# Fitting a nanobody to an ArsR family regulator

A helix-borne tyrosine, flanked by leucines and arginines, marks this site on an ArsR family transcriptional regulator from Hymenobacter.

Target: MPSSAPVPTPADLTGPLEARIARRGQPPPADEHTFTPQRTLQRLEAELARLLPERNSRGRHTQARMLYAFLTHEARTAPQLAALGGVGRVAGSWAHGGLVRAGLLHYQQQGRWRQYRLTRFGEDWLLAVARNETPPAAP

Starting nanobody: QVQLVESGGGLVRTGGSLRLSCAASGSTSGISSTKWYRQAPGLQREWIATILRRNLVRYASSVEGRFTGSRENEETVYLYLNNLEPEDTAVYYCEVFDFITLESYWGQGTQVTVSS

Backbone model:
């Protein structure tokens, strides 16, 4: 013998516009949370540890911040990279030099400045990490 | 310091379209990502899109397929709102994160009103 149905709640009686707005309300934004700068930097650091296992965590943090900038910027100079990494010139040079040696960045001289850009491998690698996907192996 | 200006809002009928823009000015060399949010009266602010590169845009499920984000350049992004419904009525905000200052910056918002 089935039991009687439960009594419906008053929330089910919202007007049409208010119901449409309530339906569009968000559950916790899993996509937003996953793709925040902080979470993306954490994934970058983890994947850099696989690609550059000899680098310490502070160096990887600097490199992750430098790489994150290339999700928006096409080219950066050495002073710009150092500023993005939150480090001085020498530490910045070691950090982006490591990214060049890993094959993620390359540079061309343009006037008095080297312009650092993602390599093709760097683009594929960075976009995969940003998309929360497995990045390609080094060529 | 980054200043953001949203524009392109207005009054449209159900089924209409609008293009919102978010223009950054000031010290923009650290700008990384641009996000769009909206807030209807009496509701919590809702994330709707994150725009990184032209071919890397993430959408909330509530707007995917109807809204399209794009980046014109390092300082300017657009959000195309299509097939608008009355429940899309809200103030739309953009937000950027700046890695040099380690701060988020917000615009003042642009009102979108969709009438039946």
């Amino acid at each position: 013998m089935p039991s009687s149905a439960p009594v419906p709640t008053p929330a089910d009686l919202t007007g049409p516009l208010e119901a449409r707005i309530a339906r569009r309300g968000q559950p916790p934004p899993a996509d937003e949370h996953t793709f925040t700068p902080q979470r993306t930097l954490q994934r970058l650091e983890a994947e850099l540890a696989r690609l550059l296992p000899e680098r310490n965590s502070r160096g990887r943090h600097t490199q992750a911040r430098m790489l994150y900038a290339f999700l928006t910027h096409e080219a950066r100079t050495a002073p710009q990279l150092a500023a993005l990494g939150g480090v001085g010139r020498v530490a910045g040079s070691w950090a982006h030099g490591g990214l060049v040696r890993a094959g993620l960045l390359h540079y061309q001289q343009q006037g008095r400045w080297r312009q650092y850009r993602l390599t093709r491998f760097g683009e594929d690698w960075l976009l995969a990490v940003a998309r929360n996907e497995t990045p390609p192996a080094a060529p | 310091q980054v200043q953001l200006v949203e524009s392109g809002g207005g009054l449209v009928r159900t089924g209409g379209s609008l293009r919102l823009s978010c223009a950054a000015s000031g010290s923009t060399s650290g700008i990384s990502s641009t996000k769009w949010y909206r807030q209807a009266p009496g509701l919590q602010r809702e994330w709707i899109a994150t725009i990184l590169r032209r071919n890397l845009v993430r959408y909330a499920s509530s707007v995917e397929g109807r809204f399209t984000g794009s980046r014109e350049n390092e300082e300017t992004v657009y959000l195309y709102l299509n097939n608008l419904e009355p429940e899309d009525t809200a103030v739309y905000y953009c937000e950027v994160f700046d890695f040099i200052t380690l701060e988020s910056y917000w615009g003042q918002g642009t009102q979108v009103t969709v009438s039946s």

Every structure and outcome here is computed, so each verdict rests on a prediction and not on an experiment. Each round alters the parent, the best design so far. Three-letter names denote target residues unless marked as the binder's, and numbering is sequential along each chain, not by an antibody scheme.

## The surface around Tyr68 and Leu84

What happens on changing the binder's serine 29 to phenylalanine and phenylalanine 99 to leucine? The serine's backbone hydrogen-bonds to His73, while the phenylalanine rests on Pro37, Leu41 and Tyr68. Computed binding goes up sharply, and both substitutions are kept. The new ring covers Gln80, Ala83 and Leu84, and the leucine meets Tyr68, Ala69 and Leu84, probably burying more nonpolar surface.

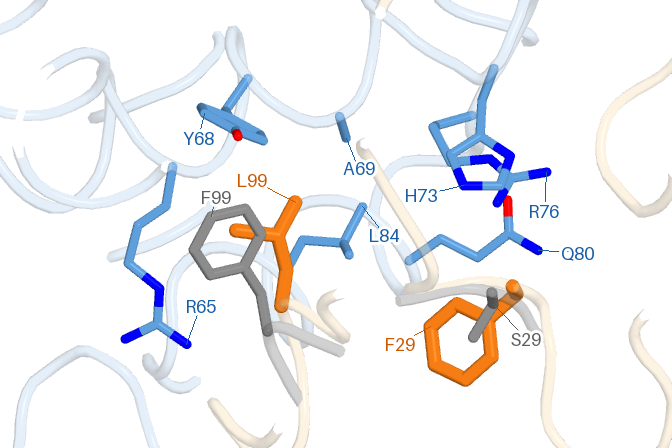
Serine 29 to phenylalanine and phenylalanine 99 to leucine (old gray, new orange), with the target's Tyr68, Gln80 and Leu84 in blue. The close-ups each come from a single predicted structure, whose polar contacts are dashed; the discussion ignores those that don't recur across predictions.

What about asparagine 55 to aspartate, with leucine 102 to methionine? Only the leucine has a steady partner, Arg65. The pair is computed to be unfavorable and is dropped. Methionine still meets Arg65, but the binder shifts, losing bonds to Tyr68 and Glu32, which may explain the cost.

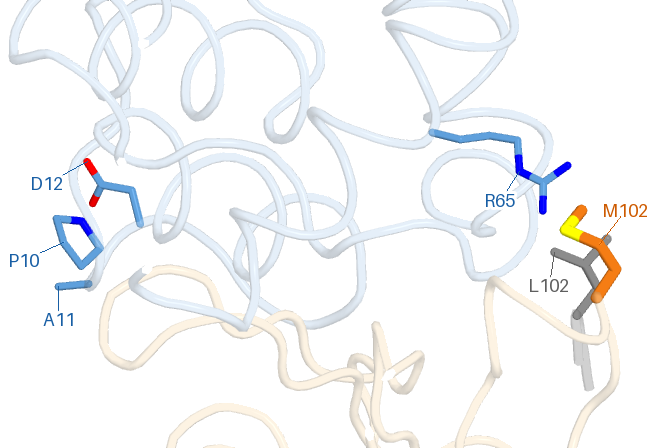
Leucine 102 to methionine, near Arg65.

How does the parent respond to serine 33 to glycine, arginine 53 to tyrosine and isoleucine 100 to serine? The serine hydrogen-bonds to Tyr68, the arginine pairs with Glu74 and Glu123, and the isoleucine covers Ala83 and Leu84. Computed binding goes down steeply. No reliable complex emerges, plausibly because polar and oily contacts are removed together.

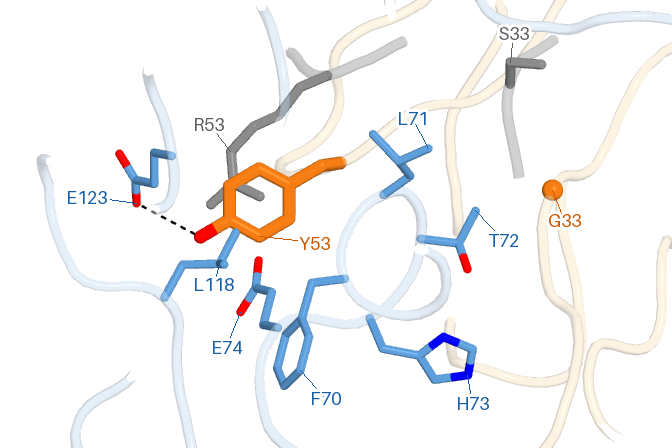
Arginine 53 to tyrosine and serine 33 to glycine, near Leu71 and Glu123.

And arginine 53 to tyrosine alongside phenylalanine 29 to leucine and leucine 99 to tyrosine? Besides the arginine's salt bridges, this involves two residues touching Leu84. The set is computed to be strongly unfavorable. The binder's placement is too uncertain for contacts to identify a cause.

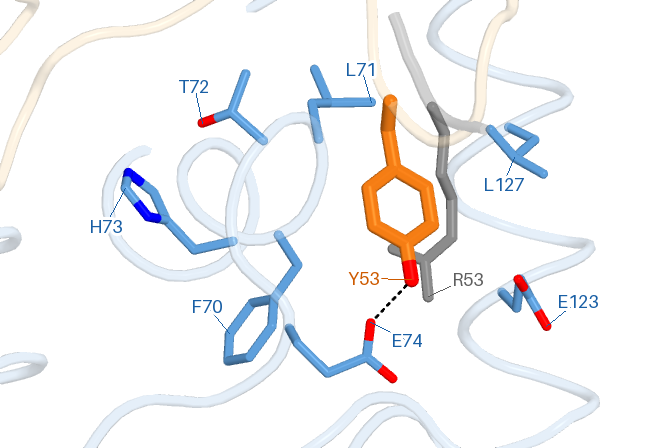
Arginine 53 to tyrosine, near Glu74, Glu123 and Leu127.

## Thr72, His73 and their neighbors

What follows from isoleucine 31 to glycine, serine 32 to glycine and leucine 102 to methionine? These contact His73, Tyr68 and Arg65, respectively. Computed binding goes far down. The glycines only graze the target, and the binder's Phe29 leaves Gln80 and Ala83, suggesting that the CDR1 loop becomes too flexible.

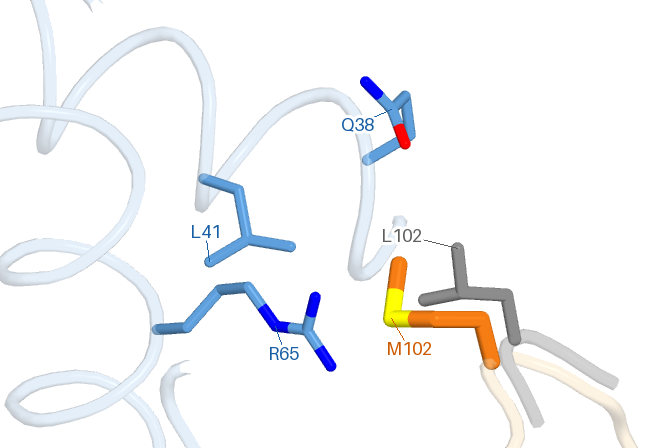
Leucine 102 to methionine, near Leu41 and Arg65.

What if serine 32 to glycine and leucine 102 to methionine come instead with isoleucine 100 to leucine, at the Ala83 and Leu84 patch? This is computed to be favorable and becomes the parent. The glycine's backbone bonds to Thr72, while the other two keep their partners. Glycine at 32 without another at 31 may let the loop settle.

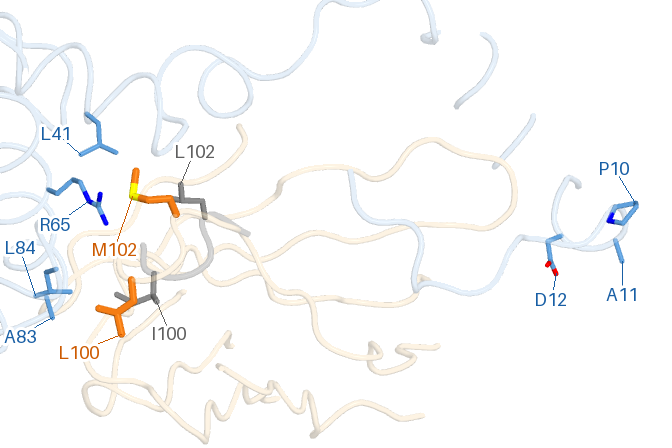
Isoleucine 100 to leucine and leucine 102 to methionine, near Arg65, Ala83 and Leu84.

How do threonine 28 to serine, isoleucine 31 to methionine and phenylalanine 97 to glycine fare? The first two lie by His73, and the ring sits on Pro37. Computed binding goes down sharply. Position 97 loses contact and CDR1's hydrogen bonds rearrange, so uncovering the proline is one likely cost.

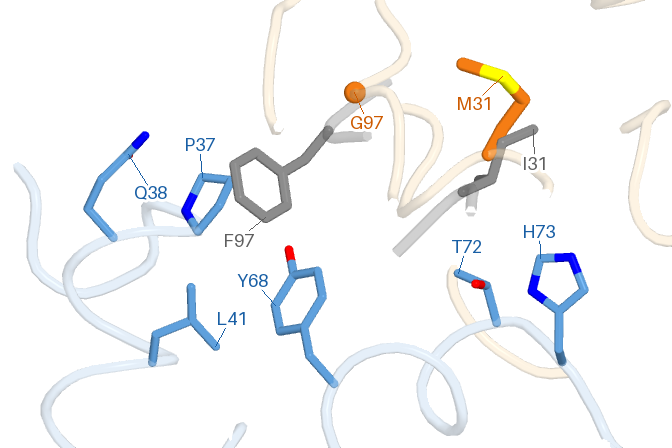
Isoleucine 31 to methionine and phenylalanine 97 to glycine, near Pro37, Thr72 and His73.

What comes of phenylalanine 29 to glutamine and arginine 53 to threonine? The ring covers Gln80, Ala83 and Leu84, and the arginine's partners include Leu71 and Glu123. Computed binding is about unchanged, and the parent stays. Glutamine retains backbone bonds to His73 and Arg76, and threonine touches Leu71, so neither old side chain seems indispensable.

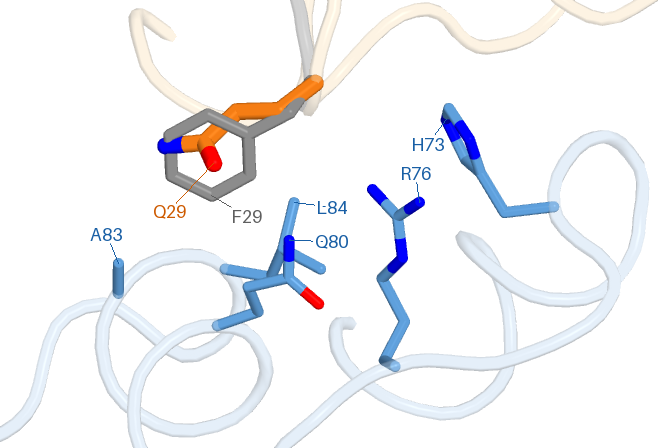
Phenylalanine 29 to glutamine, near His73, Arg76 and Gln80.

## From Arg131 across to Pro37

What about threonine 34 to phenylalanine, asparagine 55 to aspartate and serine 104 to asparagine, all at positions without lasting contacts? Computed binding goes up, and all three carry forward. Only the aspartate gains a partner, forming a salt bridge with Arg131. That may help, though the same substitution made no bridge in the second round.

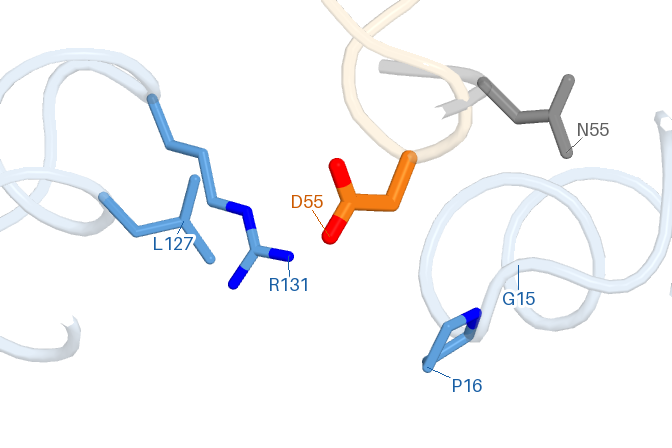
Asparagine 55 to aspartate, near Leu127 and Arg131.

Where do glycine 32 to serine, valine 57 to threonine and methionine 102 to leucine lead? The glycine brushes Tyr68 and Thr72, the valine has no steady partner, and the methionine spans Leu41 and Arg65. The round is computed to be unfavorable. Leucine reaches only Arg65, but bonds are both gained and lost elsewhere, leaving the cause unclear.

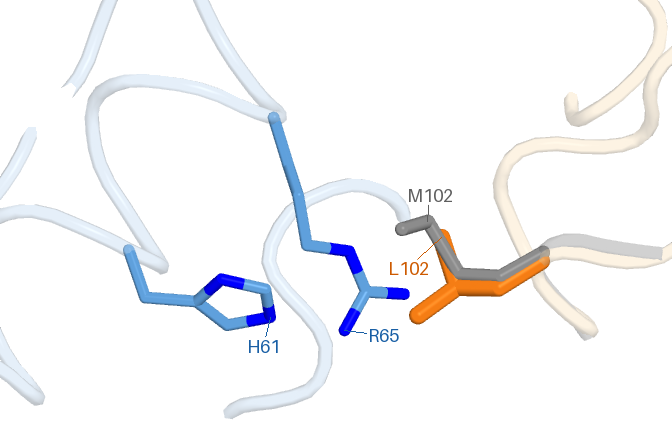
Methionine 102 to leucine, near His61 and Arg65.

What is the effect of leucine 52 to aspartate and phenylalanine 97 to glycine? The leucine lies against Leu71, the ring against Pro37 and Tyr68. Computed binding goes down heavily, with no dependable placement. Setting a charge against a leucine while removing a ring probably spoils both nonpolar patches.

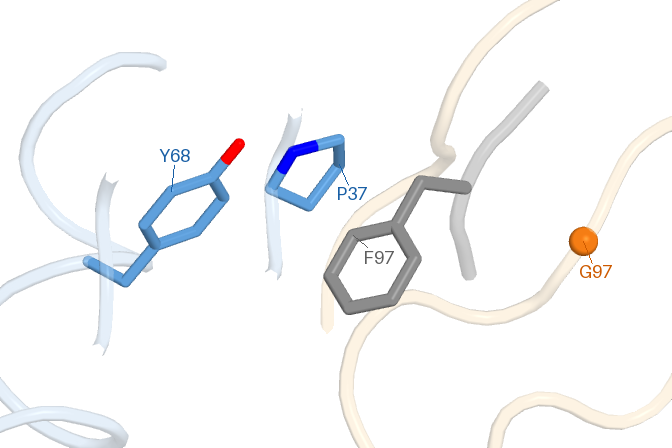
Phenylalanine 97 to glycine, near Pro37 and Tyr68.

How about arginine 53 to isoleucine, arginine 54 to tyrosine and methionine 102 to alanine? The first arginine holds Leu71 and Leu127, the second nothing steadily, and the methionine Leu41 and Arg65. The trio is computed to be very unfavorable. Isoleucine keeps only the packing against Leu71, and alanine scarcely reaches Arg65, so thinner contact may be responsible.

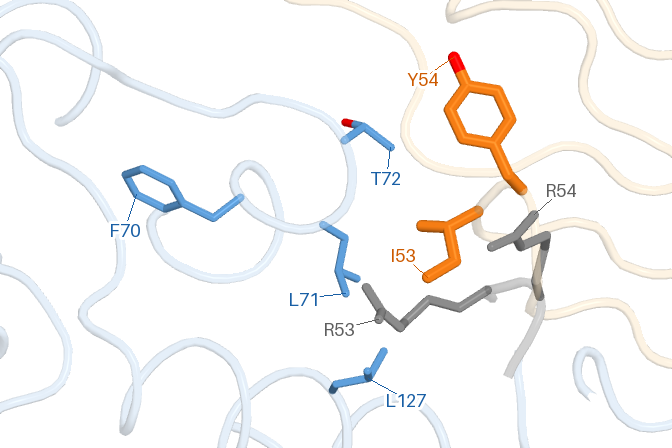
Arginine 53 to isoleucine and arginine 54 to tyrosine, near Leu71 and Leu127.

## CDR3 and the surrounding rim

What results from phenylalanine 29 to tyrosine, phenylalanine 97 to leucine and methionine 102 to leucine? They occupy the Leu84, Pro37 and Arg65 patches, respectively. Computed binding goes up, giving a new parent. The binder sits differently, yet these positions keep their partners except Leu41, so the contacts do not explain the gain.

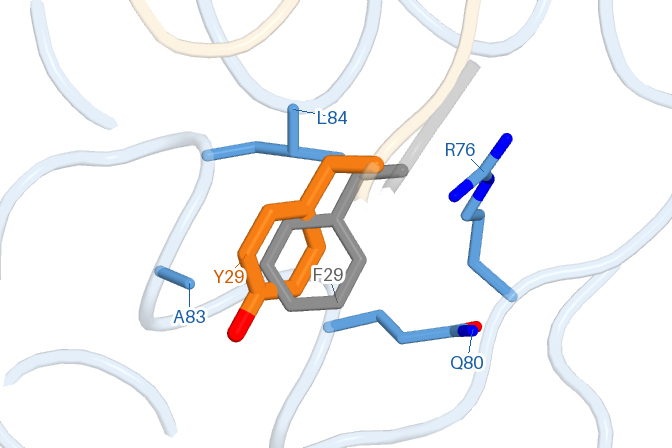
Phenylalanine 29 to tyrosine, near Arg76, Gln80, Ala83 and Leu84.

How does this parent take aspartate 55 to serine, arginine 58 to leucine and leucine 100 to phenylalanine? Their partners include Arg131, Phe35 and Ala83, in that order. The change is computed to be strongly unfavorable. The binder reorients, and position 55 trades Arg131 for a backbone bond to Gln26, making the lost salt bridge a suspect.

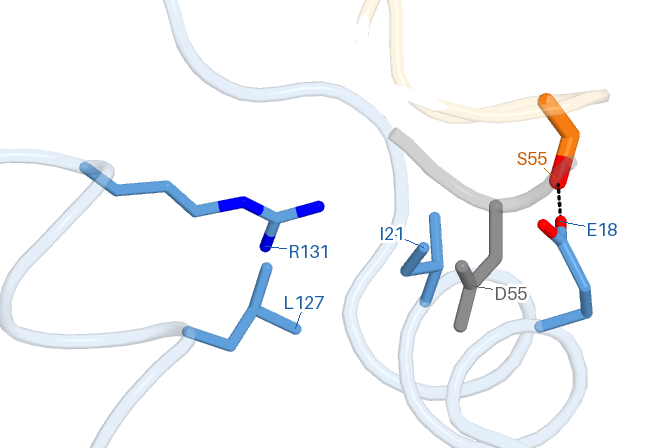
Aspartate 55 to serine, near Leu127 and Arg131.

What of leucine 97 to tyrosine and leucine 99 to tyrosine? Together the leucines cover Pro37, Tyr68 and Ala69. Computed binding goes far down, and no trustworthy arrangement appears. Two large rings may crowd this surface.

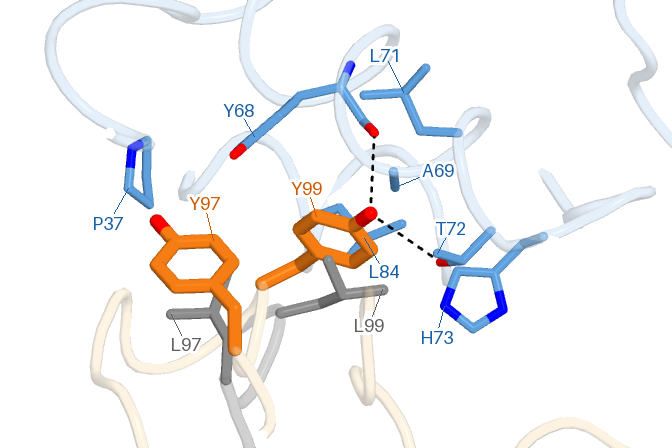
Leucines 97 and 99 to tyrosine, near Pro37, Tyr68 and Ala69.

What do arginine 53 to methionine and leucine 100 to aspartate do? The arginine bonds to Leu71's backbone, and the leucine leans on Ala83. They are computed to be highly unfavorable. The binder cannot be placed with confidence, perhaps because aspartate brings charge to an oily patch.

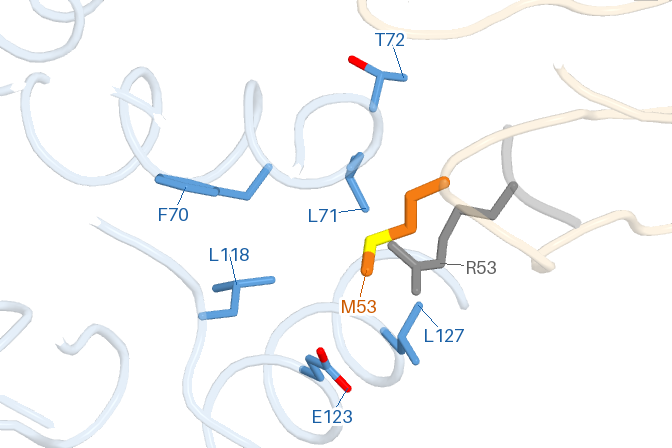
Arginine 53 to methionine, near Leu71 and Leu127.

How do tyrosine 29 to phenylalanine and leucine 99 to isoleucine compare with the parent? The tyrosine covers Gln80, Ala83 and Leu84, and the leucine Tyr68 and Ala69. Computed binding goes down. Both positions keep their partners, but the binder's Ile31 loses its bond to Thr72, possibly because the missing hydroxyl or altered branching shifts the fit.

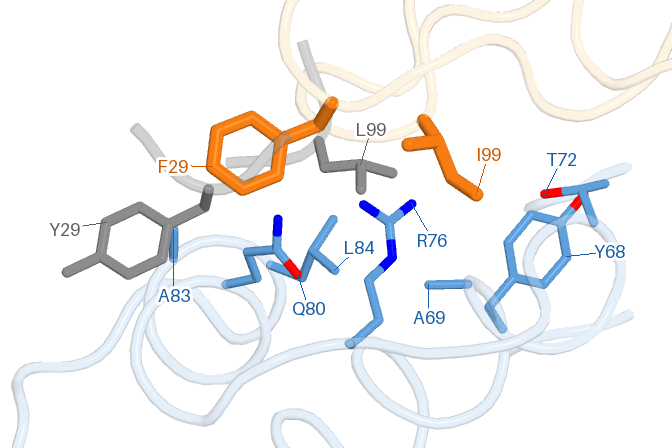
Tyrosine 29 to phenylalanine and leucine 99 to isoleucine, near Tyr68, Ala69 and Gln80.

## The whole interface

The best design comes from the thirteenth round, with predicted binding far above the start. The binder carries new residues Tyr29, Gly32, Phe34, Asp55, Leu97, Leu99, Leu100 and Asn104.

Final nanobody: QVQLVESGGGLVRTGGSLRLSCAASGSTYGIGSFKWYRQAPGLQREWIATILRRDLVRYASSVEGRFTGSRENEETVYLYLNNLEPEDTAVYYCEVLDLLTLENYWGQGTQVTVSS

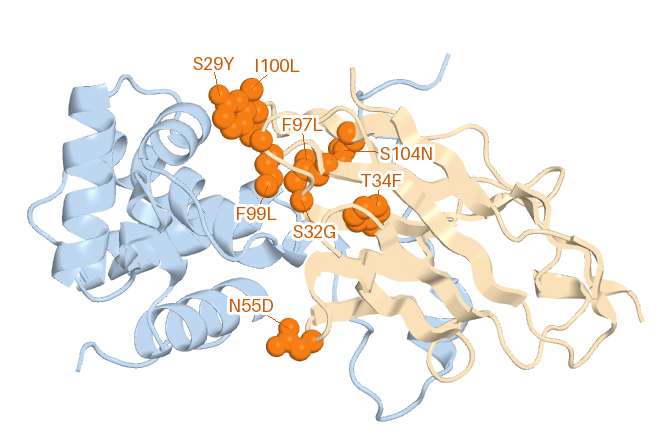
The final complex, with the target pale blue, the binder pale orange and substituted side chains as orange spheres.

The predictions favor medium-sized nonpolar side chains in CDR3: leucines at binder positions 97, 99 and 100 cover Pro37, Tyr68, Ala69 and Ala83. They also favor a ring at 29 over Gln80 and Leu84, although glutamine is tolerated in one pairing. In CDR2, the preferred combination is leucine at 52 and arginine at 53 against Leu71, with aspartate at 55 facing Arg131. Threonine at 53 is also tolerated once.

The predictions discourage glycine at 97 or at both 31 and 32, tyrosine at 99, aspartate at 52, and serine or aspartate at 100. Because every round combines substitutions, these preferences remain inferences about individual positions.